User: The target is the putative transcription initiation protein SPT4 from Entamoeba: MSIDDPLVNDDLIEQRRYRESMDPVIPSNFNTLRCCKICGLIKSQEQFQRDGCDNCKRYFDNWEDYVSSNFTGMLSLLRPDRSFIGKVLGMKDTYVCGLYAASCEDSVSPEIESTATVNDIQVFCLRK
The starting minibinder is: DDAELFKLIFEIQKEELKELKPDESDLTRPVAVYRIKVNGKNYKIDVYRDGDTVVAELIEEPSQ

The predicted pose of the binder on its target:
Amino acid sequence: MSIDDPLVNDDLIEQRRYRESMDPVIPSNFNTLRCCKICGLIKSQEQFQRDGCDNCKRYFDNWEDYVSSNFTGMLSLLRPDRSFIGKVLGMKDTYVCGLYAASCEDSVSPEIESTATVNDIQVFCLRK
Amino acid sequence: DDAELFKLIFEIQKEELKELKPDESDLTRPVAVYRIKVNGKNYKIDVYRDGDTVVAELIEEPSQ
């Protein structure tokens, strides 16, 4: 064995690669990109229609209420839970690996704000 | 294929993460910049150190 245990170093590298190999949520096309107003996740409108938001669907049933085409900026986050940007934006540590909007001009209903508050969710489109 | 762009971005981020040394975040200066063309559109990918990981900003650039 070396002076630095190679098995320990290999385990750390393997753990990083395993975490980074988590299946990202990938938009299916560029023509219909939408963002979730609550968490910022970007995917196609068809993906939102089919699956809702991967982060928010357990709190919010109707995708039409929280999906927007009026966003700018696209940030790819491998690990939102380890990201300084994710921490500043108040992302939960359960948010998926994926593409996230930097800003959104639309707002959400008071009902969505209330549900978000009860569940300790910082609503993306209301930041600044 | 549009999904190819996003898969490429994640692969670029994984490669840049392997090369990062322990250091502080720096969101003011990218550690790498890439330019690619997909479906006739030009994109710039800026990769930044972001805590213990990297973040990639995808920017659509004007075509000529």
Where do they meet?

Reply: The binder's first helix lies against target I26, F30 and L78. Its third strand pairs with the backbone of target M74 and S76, while binder D50 sits against target S83, F84 and I85. All structures and binding outcomes here are computed predictions, not measurements. Each step mutates the best design so far, called the parent.

User: The first step changes that helix: D to T at position 2, L to R at 5, F to Y at 6 and L to F at 17. The first three touch target F30, and L17 grazes target L78. How is the predicted favourability of binding affected?

Reply: It drops sharply, and no reliable complex emerges. Added polarity around target F30 may spoil a hydrophobic contact, but no mutation is tested alone.

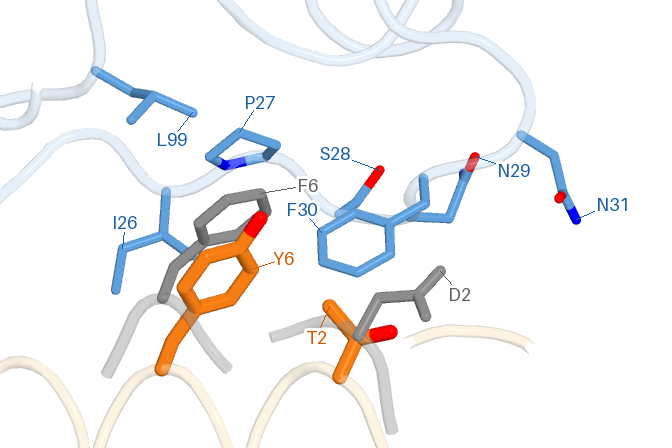
F to Y at 6 and D to T at 2 near target I26 and F30, with old side chains gray, new ones orange and target residues blue. These views use one predicted model apiece and draw its polar contacts as dashes; a bond that most other predictions lack is treated as absent in the text.

User: Next come L to Y at position 5, F to I at 10, D to I at 50 and V to W at 55. L5 touches target F30, F10 target P24 and C97, and V55 target L77 and I85. D50 hydrogen-bonds to target S83 through I85. Does predicted binding rise?

Reply: No, it falls steeply, leaving the binder's placement uncertain. Isoleucine cannot make aspartate's side-chain hydrogen bonds, and tryptophan may crowd the strand, though any of the four could contribute.

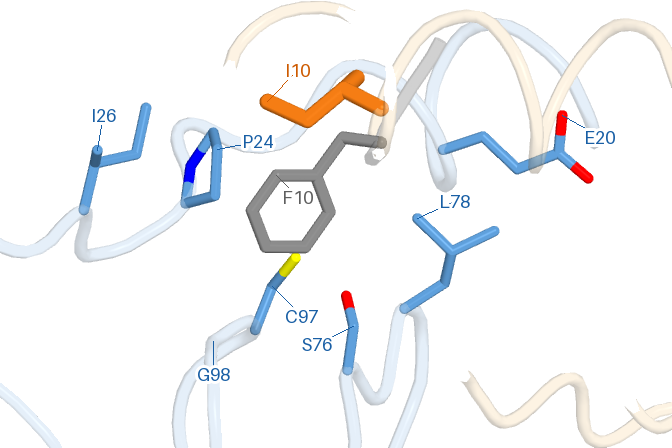
F to I at 10 near target P24, L78 and C97.

User: Take L to A at position 17, D to A at 50, T to E at 53 and V to T at 55. L17 lies near target L78, and the others together cover target L77 and R82 through I85. Do we lose predicted affinity?

Reply: Yes, a great deal, with no dependable pose. Losing D50 is again a suspect, since its carboxylate suits the exposed backbone amides near the start of a target helix.

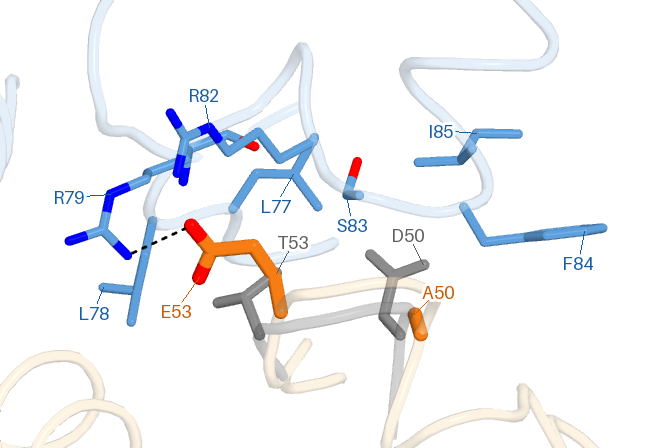
T to E at 53 and D to A at 50 near target R82, S83 and F84.

User: Is predicted binding enhanced by T to R at position 53 with L to Y at 58? T53 rests against target R82 and S83, and L58 pairs with target M74.

Reply: No, it is greatly diminished, and the new contacts cannot be trusted. Arginine may be repelled by target R82, although the tyrosine could also be responsible.

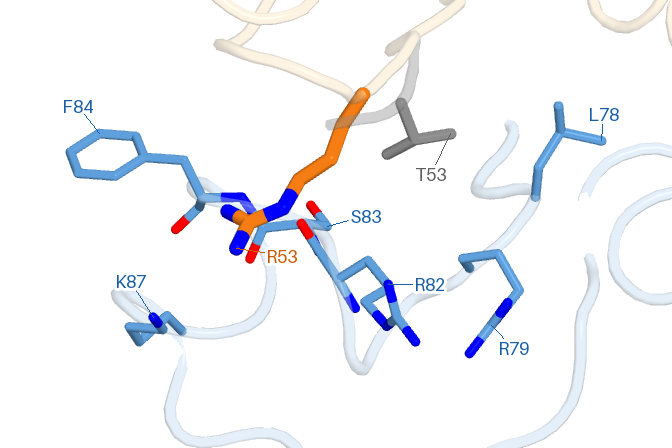
T to R at 53 near target R79 and R82.

User: How does modelled binding respond to D to S at position 2 and V to A at 55? D2 touches target N29 and hydrogen-bonds to the backbone of target F30. V55 meets target L77 and I85.

Reply: It becomes more favourable, making this the parent. S2 touches target F30 without the hydrogen bond, A55 only brushes the target, and binder L17 settles onto target L78. A smaller side chain at 55 may let the binder seat better, but the two mutations are not separated.

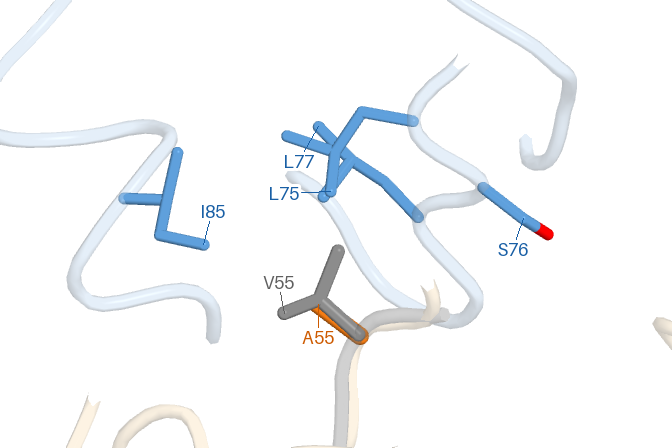
V to A at 55 near target L77 and I85.

User: Binder D52, in a loop, forms a salt bridge with target R82. Does predicted binding rise after D to Y at position 52?

Reply: No, it falls a long way, with no convincing docked arrangement. This lone mutation suggests that the charge pairing matters, or that the loop cannot accommodate a large ring.

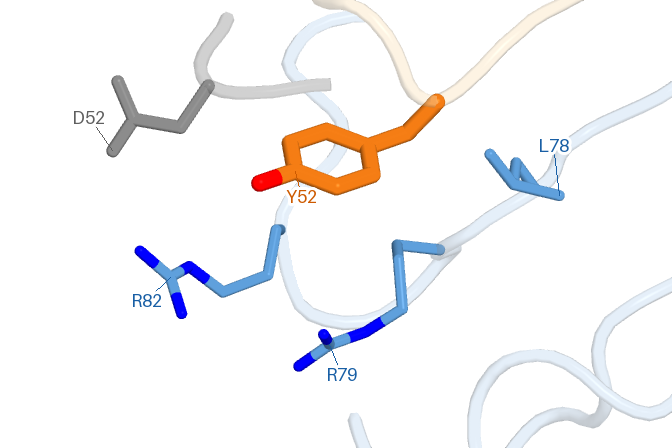
D to Y at 52 near target R79 and R82.

User: Consider F to L at position 6, F to A at 10, K to L at 14 and A to S at 56. F6 contacts a target patch including F30, L33 and L99, and F10 one including P24 and C97. K14 and A56 hydrogen-bond to the backbones of target M22 and S76, respectively. Do we lose predicted affinity?

Reply: Yes, heavily, and the binder shifts. L6 no longer reaches target L33 or L99, A10 has no stable contact, and L14 loses the hydrogen bond, while S56 keeps its pairing. Stripping two rings from the helix probably leaves the hydrophobic surface underfilled.

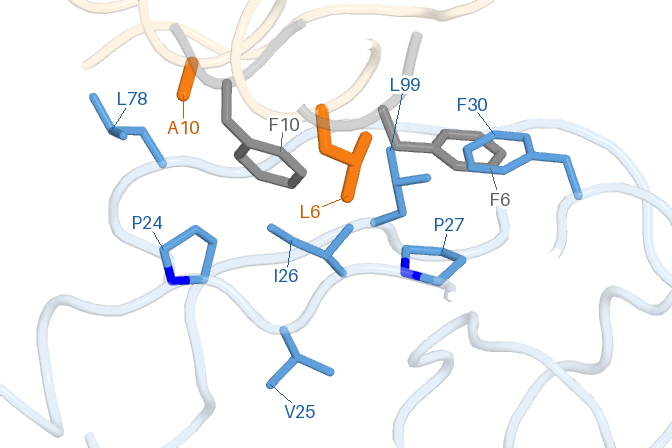
F to L at 6 and F to A at 10 near target P24, F30 and L99.

User: The next step makes S to T at position 2, Q to F at 13, S to N at 25 and E to K at 57. S2 touches target F30, and Q13 hydrogen-bonds to target S76. S25 skims target F84, and E57 target M74 and L75. Is computed binding enhanced?

Reply: No, it is much diminished, and the pose is unresolved. A bulky ring beside the paired strands is one possible cause among four mutations.

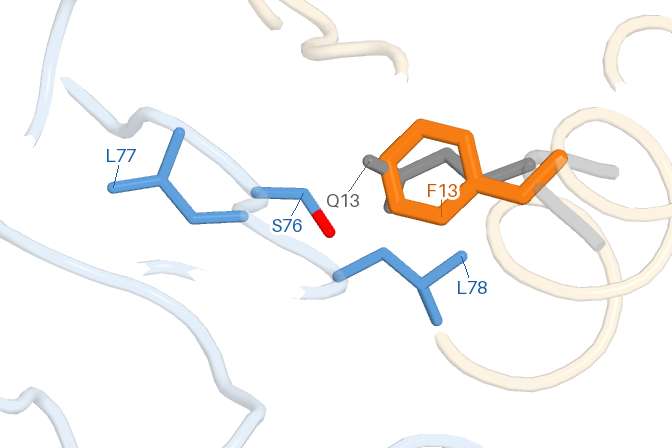
Q to F at 13 near target S76 and L78.

User: Binder F10 sits against target P24, S76, C97 and G98. How does F to W at position 10 affect the predicted favourability of binding?

Reply: It goes down. W10 reaches target M22 and L78 but leaves S76 and G98, and binder K14 loses target L78. The larger ring seems to fit less well and may displace its neighbour.

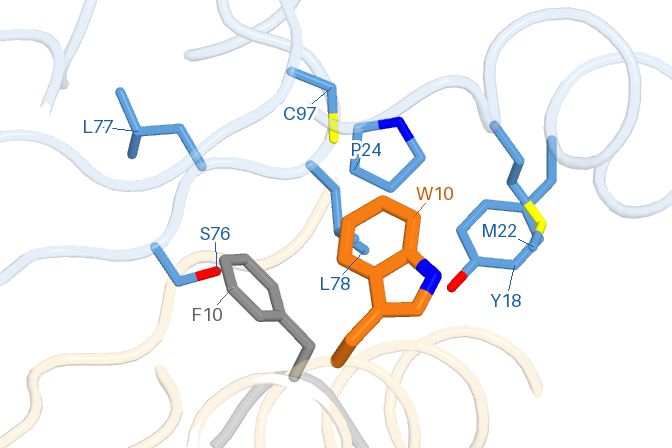
F to W at 10 near target M22, P24 and C97.

User: Does predicted binding rise with Q to F at position 13 and V to L at 54? Q13 touches target S76 and L78, and V54 just reaches that same leucine.

Reply: No, it falls sharply. F13 touches both target residues without glutamine's hydrogen bonds, and L54 stays peripheral. Binder K7, F10 and K14 each lose a contact, so the added bulk may push the helix out of place.

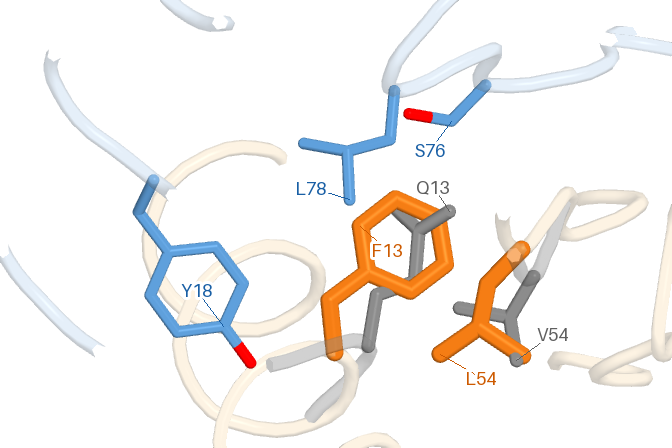
Q to F at 13 and V to L at 54 near target Y18, S76 and L78.

User: Binder S25, in a loop, grazes target F84, and binder Y43, on the second strand, meets target F30. With S to P at position 25 and Y to F at 43, do we lose predicted affinity?

Reply: No, we gain it, and both mutations carry forward. P25 now rests against target F84, and F43 keeps target F30. Proline may stiffen the loop while offering a nonpolar face, and dropping tyrosine's hydroxyl may suit the aromatic contact. Either could explain the gain.

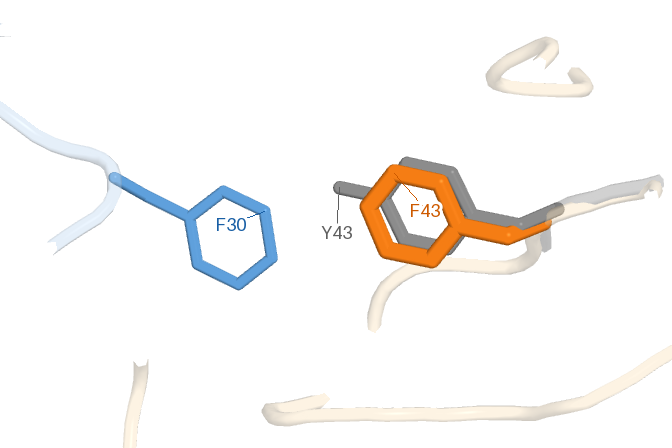
Y to F at 43 beside target F30.

User: Is modelled binding enhanced by S to D at position 2 with K to R at 41? S2 touches target N29 and F30, while K41, on the second strand, has no consistent partner.

Reply: No, it is essentially unaltered, so the parent stays. D2 regains its hydrogen bond to target F30, and R41 also touches that residue. Such contacts may only repay the cost of displacing water.

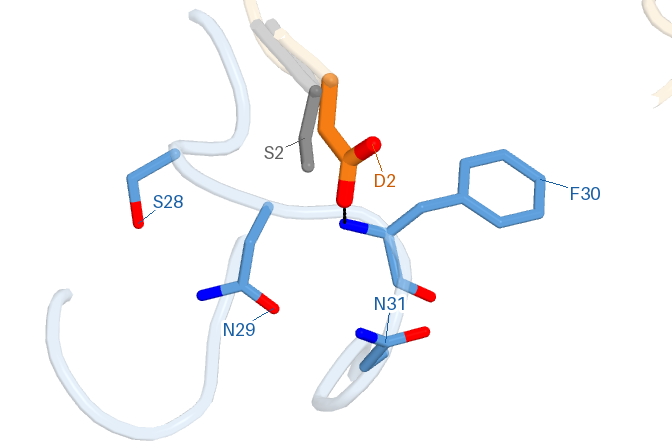
S to D at 2 near target N29 and F30.

User: Binder L5 touches target F30, and binder L58 pairs with target M74. What do L to F at position 5 and L to F at 58 do to predicted binding?

Reply: It is about unchanged, and neither is kept. F5 still meets target F30, but binder F43 loses it. F58 gains target L99 but gives up the backbone hydrogen bond. Gains and losses plausibly cancel.

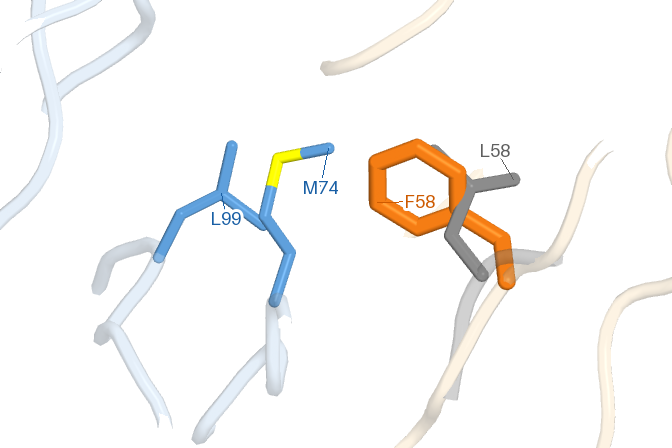
L to F at 58 near target M74 and L99.

User: Now take S to D at position 2, K to R at 7, I to V at 9 and K to R at 14. In that order, these helix residues meet target N29 and F30, I26, S76 (lightly) and L78. Does predicted binding rise?

Reply: Yes, and this becomes the parent. D2 hydrogen-bonds to target F30, R7 and V9 keep the same partners, and R14 adds target Y18. Arginine's broad, flat end may suit that aromatic neighbour, though the credit cannot be assigned to one mutation.

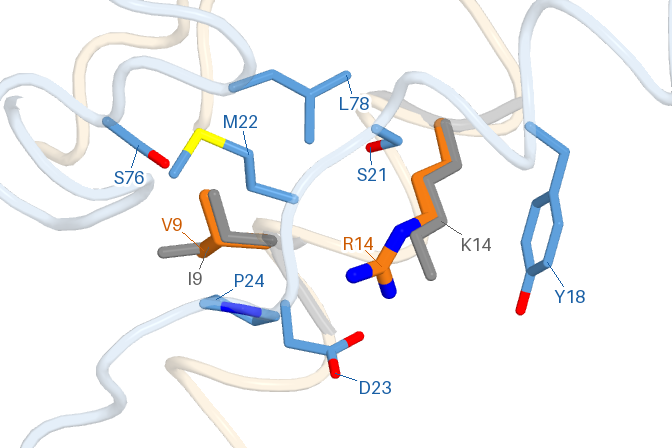
K to R at 14 and I to V at 9 near target Y18, S76 and L78.

User: Suppose we make F to L at position 10, D to P at 50, D to L at 52 and A to G at 56. F10 covers the patch around target P24, and D50 hydrogen-bonds to target S83 through I85. D52 touches target R82, and A56 pairs with target S76. Do we lose predicted affinity?

Reply: Yes, by a wide margin, with no trustworthy pose. Two carboxylates and an aromatic ring disappear, and proline and glycine both tend to destabilise strands, so several causes are plausible.

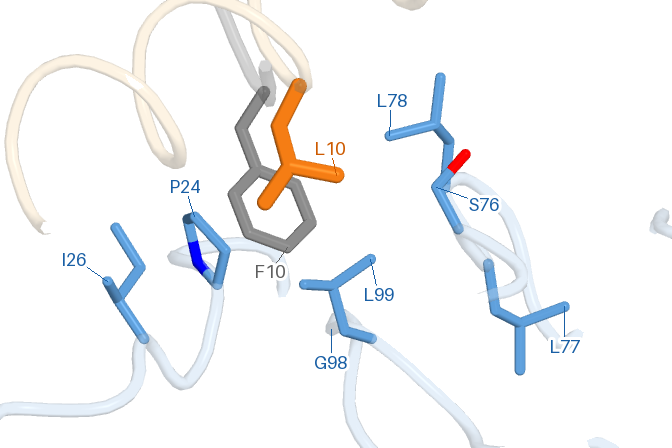
F to L at 10 near target P24, I26 and G98.

User: Binder Q13 hydrogen-bonds to the side chain and backbone of target S76 and touches target L78. Is predicted binding enhanced by Q to A at position 13?

Reply: Yes, it is enhanced, and the mutation is kept. A13 retains only target L78, while binder F10 gains target L99. The hydrogen bonds appear dispensable. A small, helix-favouring residue may let the helix sit more snugly, which also fits the poor results of both variants carrying F13.

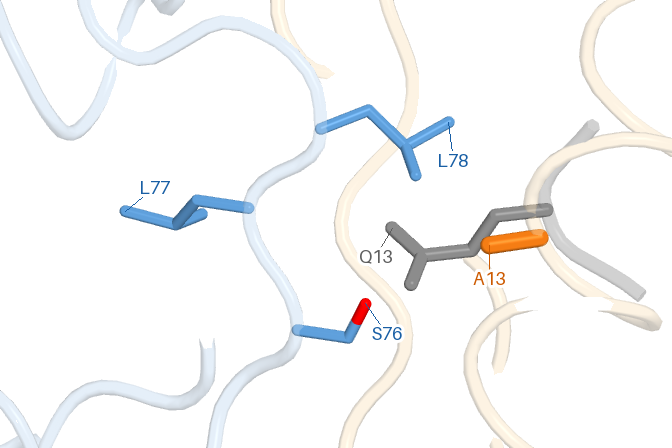
Q to A at 13 near target S76 and L78.

User: Which design is best overall?

Reply: That last one, with a confidently modelled interface and far better predicted binding than the start. It carries R7, V9, A13, R14, P25, F43 and A55, with D2 restored: DDAELFRLVFEIAREELKELKPDEPDLTRPVAVYRIKVNGKNFKIDVYRDGDTVAAELIEEPSQ

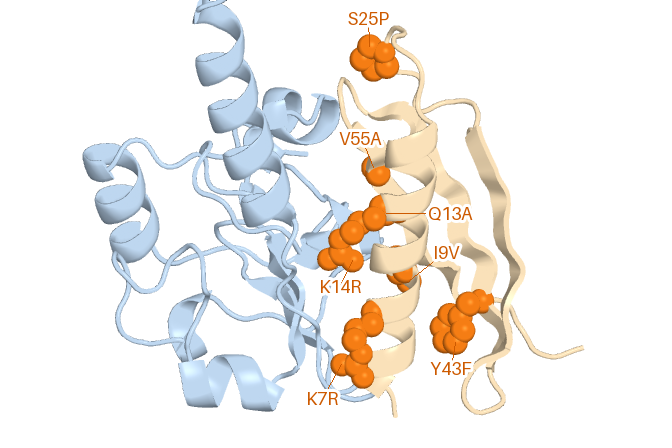
The final complex, with the target pale blue, the binder pale orange and side chains that differ from the start as orange spheres.

User: What does this target want from a binder?

Reply: The predictions favour a nonpolar face, with binder L5, F6 and F43 around target F30, and phenylalanine at 10 against target P24, C97 and L99. They favour strand pairing from binder 56 and 58 to target S76 and M74, and aspartates at 50 and 52 facing target R82 through I85, although only 52 is tested alone. Alanine is preferred at 13. Binder A55, P25 beside target F84, and R14 beside target M22 and L78 each have support only in combination with other mutations.

They argue against tryptophan at binder position 10 and tyrosine at 52. With less certainty, they also disfavour bulk at 13 or 55, shrinking the rings at 6 and 10, and replacing D50.